# Fitting a nanobody to a glyoxalase-like domain protein

This site on a glyoxalase-like domain protein from Rhodobacterales posed a mixed chemical problem. Acidic, basic and amide side chains lay among hydrophobic ones, largely on loops, so a binder had to cover greasy surface without leaving polar groups stranded.

Target sequence: MARITGIDGIFLRAHGPDALTGWYRRHPGVVPSRPGPQHQEAGPTAVSVFAEDDAYWPADRHWMLNLRTDDIDGLLAHLSAAGIEARTDPAWDAQGIGRFARIHDPEGTPIELREPPAA

Starting nanobody: QVQLVESGGGLVQAGGSLRLSCAASGSTSRIVGMGWYRQAPGKQRELVAVIMRGGFAFYADSVEGRSTISSDNAKNTVYLQLSSLKPEDTAVYYCNAAVGASEDEGPGKVYWGQGTQVTVSS

Predicted complex (target, then binder):
């Protein structure tokens, strides 16, 4: 039986596509420095559907990226050094499913960062 | 402020099923996830399942295939369906809710219920 084996790409609209591409390359690191596809490490991917007016992120964005990291403290230190504000909350981290942070790209688009619990 | 009321515990024979409920009230709009945990006598409290806002769920390995966590957003209630119960599932089961920070209530906080006893007899 045919099946979907994964998410192959994410496409964003931007006011400044070149600047935004460079930002994603430098800071979360999801755009590769060289042309070509980024190879992802194996891991589960959540696909969740929220009500259109749910307040988990601003309703004027139809979807929100959740990005997996192996070292959220190191990533937050890099972001802080680059002047990128990150929001954290002890309650987000207290349920045993990982550590979380929220940032925004330069055009105001929210991004959730998660370090899964150690295996 | 969030209050959690657990129900549905009790005595059940091995191989049986139970459905635990956790109803949240108060400032529920900032709940980002709700979870079930259990503590057997003499053991540390352990994760059973968590359901995130948006319906995404995580399960501990020990109950995978034997449990389902679900939510009813209209009632602010989370359910844990336990099946194929074994005597080693005997524990006090606790619900929690993670509530994000707000200007009015300060940093985020986790609220816990009082627990409901599940006893599985052989």
């Amino acid at each position: 039986m045919a099946r979907i084996t994964g998410i192959d790409g994410i496409f964003l609209r931007a006011h400044g596509p070149d600047a935004l591409t460079g930002w994603y390359r430098r800071h979360p690191g999801v755009v590769p420095s060289r042309p070509g596809p980024q190879h992802q490490e194996a891991g589960p991917t959540a696909v969740s559907v929220f009500a259109e007016d749910d307040a988990y992120w601003p309703a004027d964005r139809h979807w929100m990226l959740n990005l997996r990291t192996d070292d959220i403290d190191g990533l937050l230190a890099h972001l802080s050094a680059a002047g990128i504000e990150a929001r954290t909350d002890p309650a987000w981290d207290a349920q045993g499913i990982g550590r979380f942070a929220r940032i925004h790209d330069p055009e105001g688009t929210p991004i959730e960062l998660r370090e899964p619990p150690a295996a | 402020q969030v209050q959690l009321v657990e129900s549905g515990g009790g005595l059940v024979q091995a191989g049986g099923s139970l459905r635990l409920s956790c109803a949240a009230s108060g400032s529920t709009s900032r709940i980002v996830g709700m979870g079930w945990y259990r503590q057997a006598p003499g053991k540390q409290r352990e994760l059973v399942a968590v359901i995130m806002r948006g319906g995404f769920a995580f399960y501990a390995d020990s109950v995978e295939g034997r449990s389902t966590i679900s939510s009813d957003n209209a009632k602010n209630t989370v359910y844990l369906q336990l099946s194929s119960l074994k005597p080693e599932d005997t524990a006090v089961y606790y619900c929690n809710a993670a509530v994000g920070a707000s200007e009015d209530e300060g940093p985020g906080k986790v609220y816990w219920g009082q627990g409901t006893q599940v006893t599985v007899s052989s």

Numbering runs sequentially along each chain and follows no antibody scheme. All structures and binding effects were computed, and would need experiments to confirm them.

## 1. G to E at position 108

The binder's G108, in CDR3, made a backbone hydrogen bond to target D89. Changing it to E rendered the binder far less potent in prediction than the starting design. No reliable binding pose emerged. Glutamate may have repelled D89, or the loop may have needed glycine's small size and flexibility.

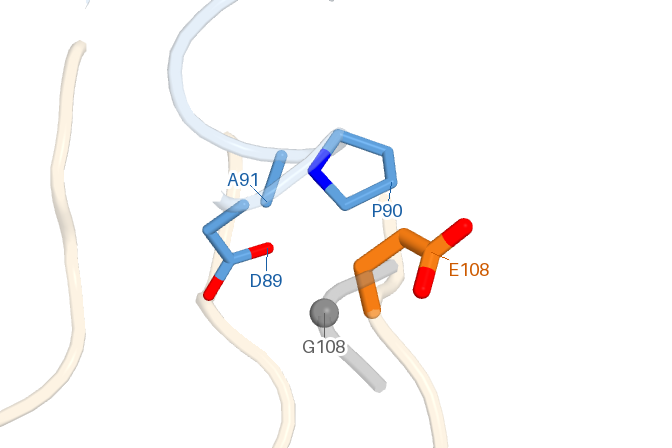
G to E at position 108, with the old residue in gray, the new one in orange and target D89, P90 and A91 in blue. The close-ups each come from a single predicted structure, whose polar contacts are dashed; the description keeps to bonds found in a majority of the models.

## 2. F to W at position 56

The binder's F56, in CDR2, rested against target A46. Judged against the starting design, W conferred improved predicted binding, and the edit was kept. Tryptophan retained the A46 contact and also reached target R114, probably because its larger ring could span both.

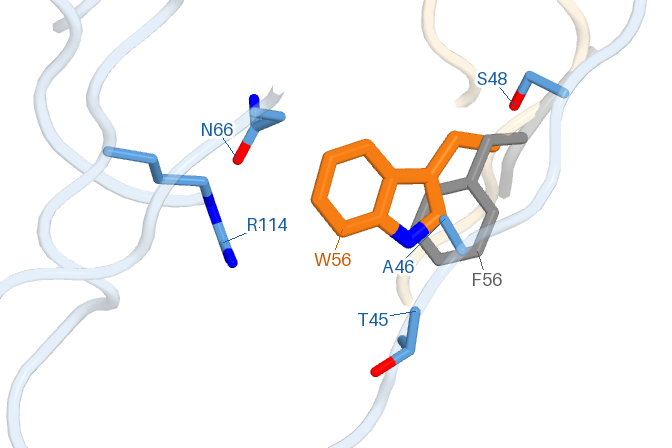
F to W at position 56, near target A46, S48, N66 and R114.

## 3. F to Y at position 58

The binder's F58, also in CDR2, lay against target I97 and R114. With Y there, predicted binding got far worse. The complex could not be modelled with confidence, but tyrosine adds only a hydroxyl, which may have lacked room or a hydrogen-bonding partner.

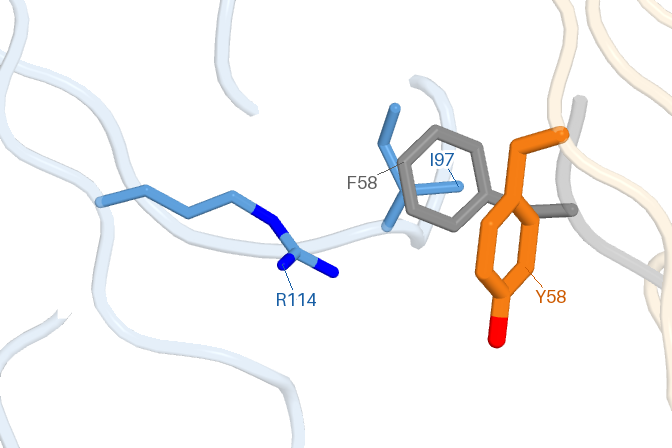
F to Y at position 58, beside target I97 and R114.

## 4. G to D at position 35

The binder's G35, in CDR1, only grazed target Q95. The edit to D was predicted to be a major setback. The binder's placement became uncertain, perhaps because a charged side chain now crowded the space around Q95.

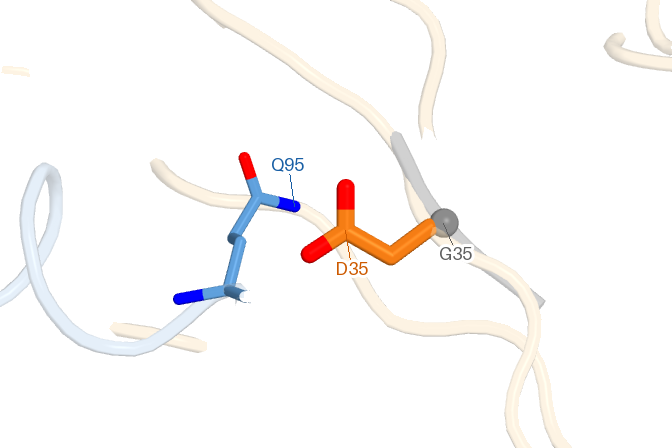
G to D at position 35, overlaid on the earlier design's pose beside target Q95.

## 5. G to D at position 54

The binder's G54, in CDR2, skimmed target S48, V49 and F50. Replacing it with D left the nanobody a much weaker binder in prediction. No dependable pose was found. The turn may have required glycine, or the new acid may have sat too near target E112.

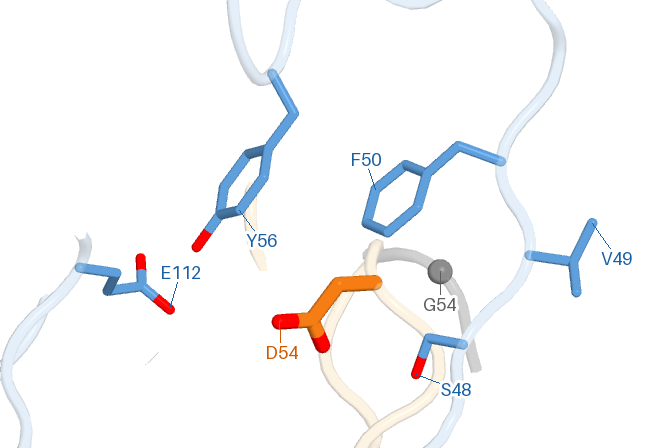
G to D at position 54, overlaid on the earlier design's pose with target S48, V49, F50, Y56 and E112.

## 6. N to T at position 96

The binder's N96, in CDR3, hydrogen-bonded to target Q95. The edit to T rendered the modelled binder far less potent, with no convincing complex. Threonine is also polar, but being shorter and branched, it probably could not reproduce the amide's bond.

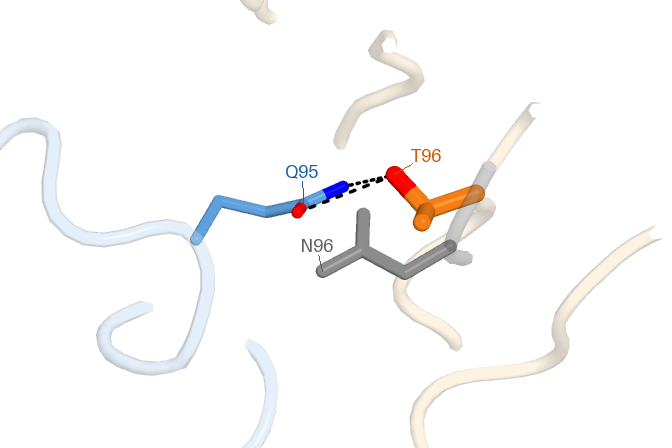
N to T at position 96, next to target Q95.

## 7. G to D at position 108

This design put D in place of the binder's G108, whose backbone bonded to target D89. Against the best design so far, it conferred sharply diminished predicted binding. As with glutamate, the pose was unresolved, so charge repulsion and the loss of glycine both remained plausible causes.

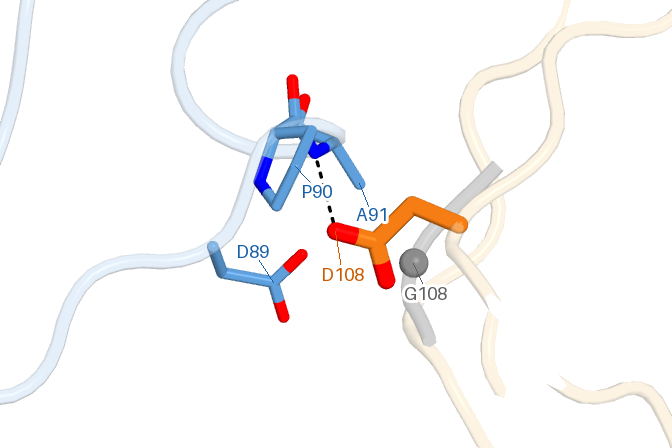
G to D at position 108, near target D89, P90 and A91.

## 8. G to V at position 108

The same binder glycine, with its backbone bond to target D89, next became an uncharged V. Predicted binding got far worse, and no trustworthy pose appeared. Charge alone therefore could not explain the results here, which pointed toward a need for glycine's compactness or backbone freedom.

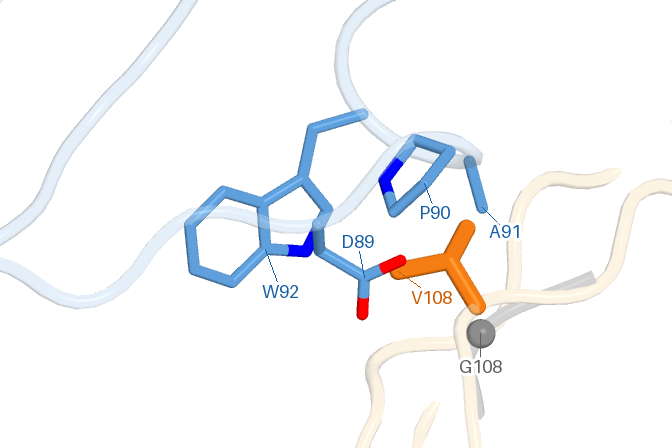
G to V at position 108, overlaid on the earlier design's pose with target D89, P90, A91 and W92.

## 9. V to P at position 50

The binder's V50, in CDR2, nestled against target Q95 and I97. The edit to P was computed to be a severe setback, and it gave no reliable complex. Proline lacks a backbone NH and may have distorted the strand leading into CDR2.

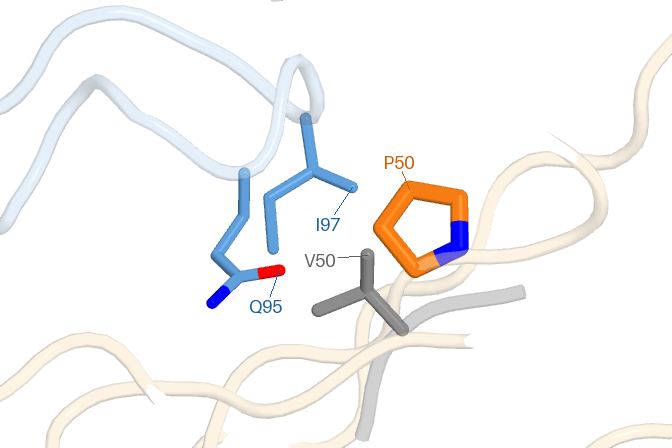
V to P at position 50, beside target Q95 and I97.

## 10. M to R at position 52

The binder's M52, in CDR2, contacted target I97 and F100. Changing it to R left the nanobody a stronger predicted binder, and the edit was carried forward with W56. Arginine kept both contacts while adding a hydrogen bond to target Y56 and a salt bridge to target E112. Its hydrocarbon stem apparently stood in for methionine while its charged tip reached polar neighbours.

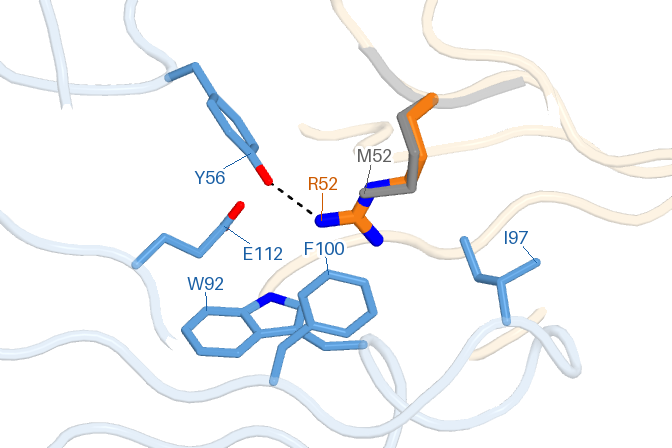
M to R at position 52, among target Y56, W92, I97, F100 and E112.

## 11. R to K at position 53

The binder's R53, in CDR2, lay against target F50 and Y56 and formed a salt bridge with target D54. The edit to K rendered the binder neither more nor less potent in prediction, so R stayed. Lysine kept all three partners, suggesting that either long, positive side chain suited this spot. The salt bridge from binder R52 to target E112 disappeared without an evident net cost.

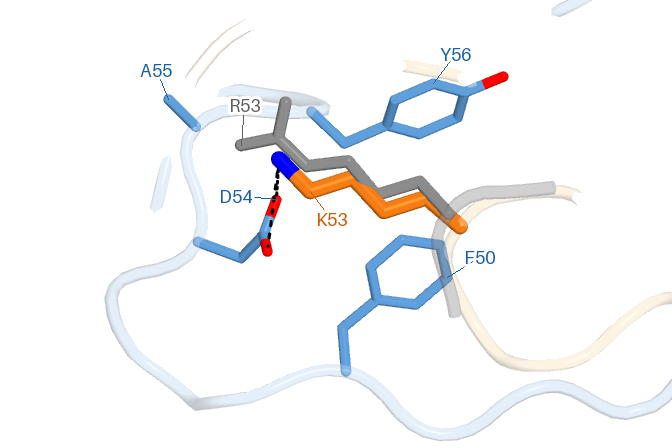
R to K at position 53, near target F50, D54, A55 and Y56.

## 12. A to K at position 97

The binder's A97, in CDR3, made only glancing contact with target Q95. Judged against the best design so far, K conferred improved predicted binding and was kept. Lysine itself still hardly met Q95, but contacts shifted elsewhere. The binder's framework L47 settled against target G96, and binder R52 traded its bonds to target Y56 and E112 for a hydrogen bond to the backbone of target W92. Binder V32 also lost contact with target Y56. The benefit may have been indirect, and the contacts did not clearly explain it.

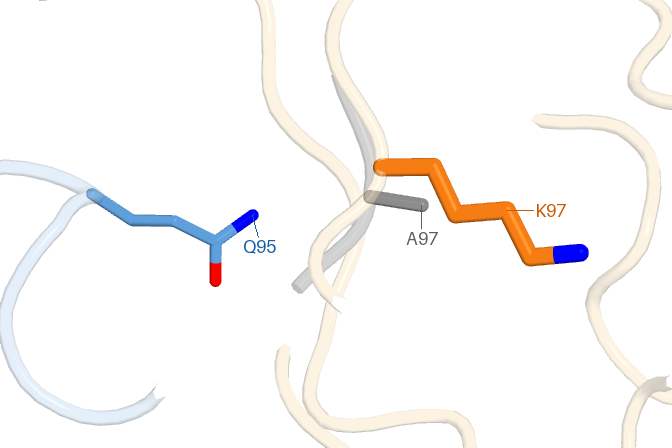
A to K at position 97, shown with target Q95.

## 13. G to R at position 108

By this point the binder's G108 only brushed target D89 and A91. When it became R, predicted binding got worse. Arginine lay against target D89, P90 and A91 and formed a salt bridge with D89. Even a complementary charge apparently could not repay the loss of glycine, consistent with a role for that residue in shaping the loop.

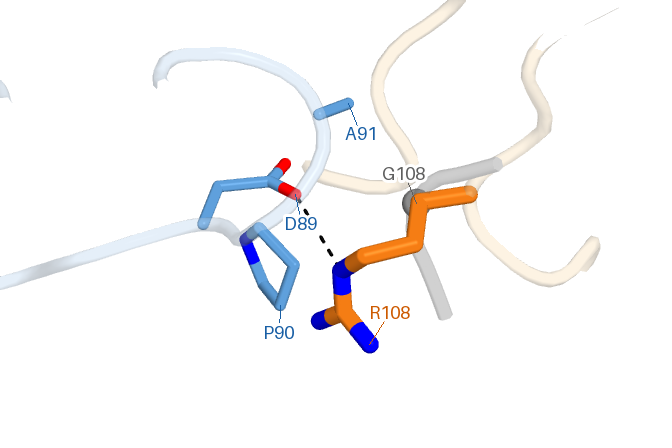
G to R at position 108, beside target D89, P90 and A91.

## 14. G to L at position 33

The binder's G33, in CDR1, hydrogen-bonded through its backbone to target Q95. The edit to L was a large predicted setback. No pose could be trusted, but leucine's bulk plausibly blocked the close approach that this bond required.

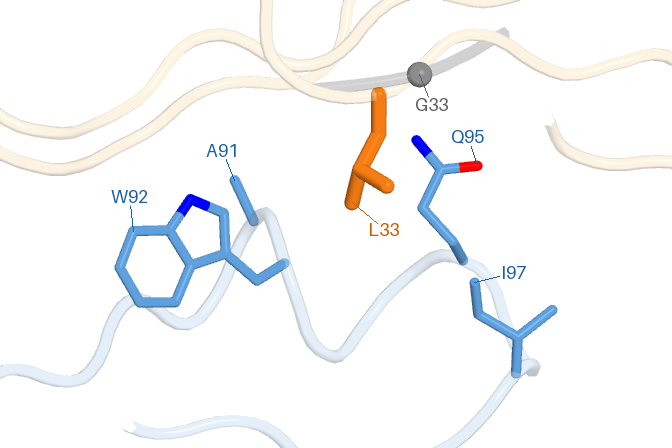
G to L at position 33, near target A91, W92, Q95 and I97.

## 15. W to R at position 56

The binder's W56 spanned target A46 and R114. Changing it to R left the nanobody about as good a binder in prediction, and W was retained. Arginine kept the A46 contact but brought a like charge close to R114, while binder G108 regained its backbone bond to target D89. These effects may have offset each other.

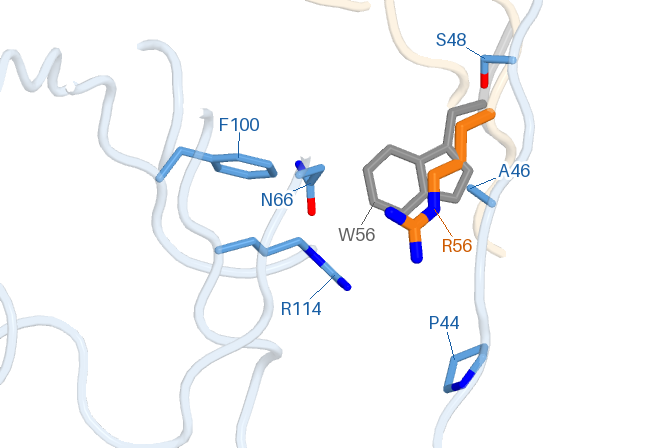
W to R at position 56, near target A46, S48, N66, F100 and R114.

## What the predictions favored

The best design overall was design 12, which combined F to W at position 56, M to R at position 52 and A to K at position 97. It was predicted to bind far better than the start, with a confidently modelled interface.

Final nanobody: QVQLVESGGGLVQAGGSLRLSCAASGSTSRIVGMGWYRQAPGKQRELVAVIRRGGWAFYADSVEGRSTISSDNAKNTVYLQLSSLKPEDTAVYYCNKAVGASEDEGPGKVYWGQGTQVTVSS

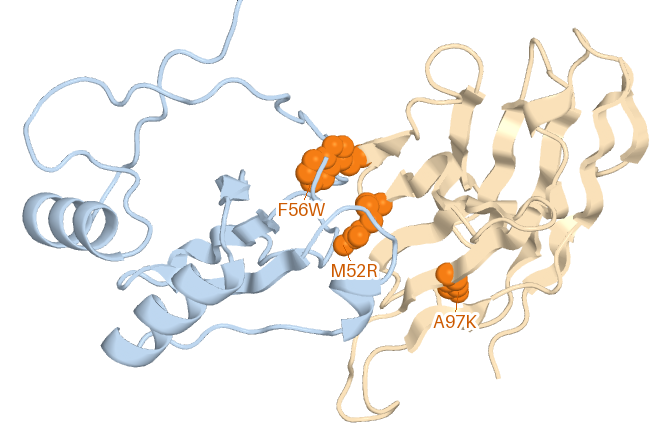
The final complex, with the target in pale blue, the binder in pale orange and the edited side chains R52, W56 and K97 as orange spheres.

The predictions favored a close, polar fit around target Q95. Hydrogen bonds came from the binder's G33 backbone, framework Y37 and N96, with its V50 and A98 packed alongside. Nearby, the backbone of binder A101 bonded to target D89.

In CDR2, they favored long, positive side chains at positions 52 and 53. Arginine at 52 covered target I97 and F100 while reaching a polar partner, and either R or K at 53 paired with target D54. Phenylalanine at binder position 58 suited target I97 and R114, whereas position 56 did better with W than F and accepted R about equally. Lysine was favored at binder position 97, for unclear reasons.

The predictions argued against the replacements tried for the binder's glycines at 33, 35, 54 and 108. The evidence was broadest at 108, where acidic, hydrophobic and basic residues all fared worse. They also disfavored proline at 50 and two seemingly mild edits, F to Y at position 58 and N to T at position 96.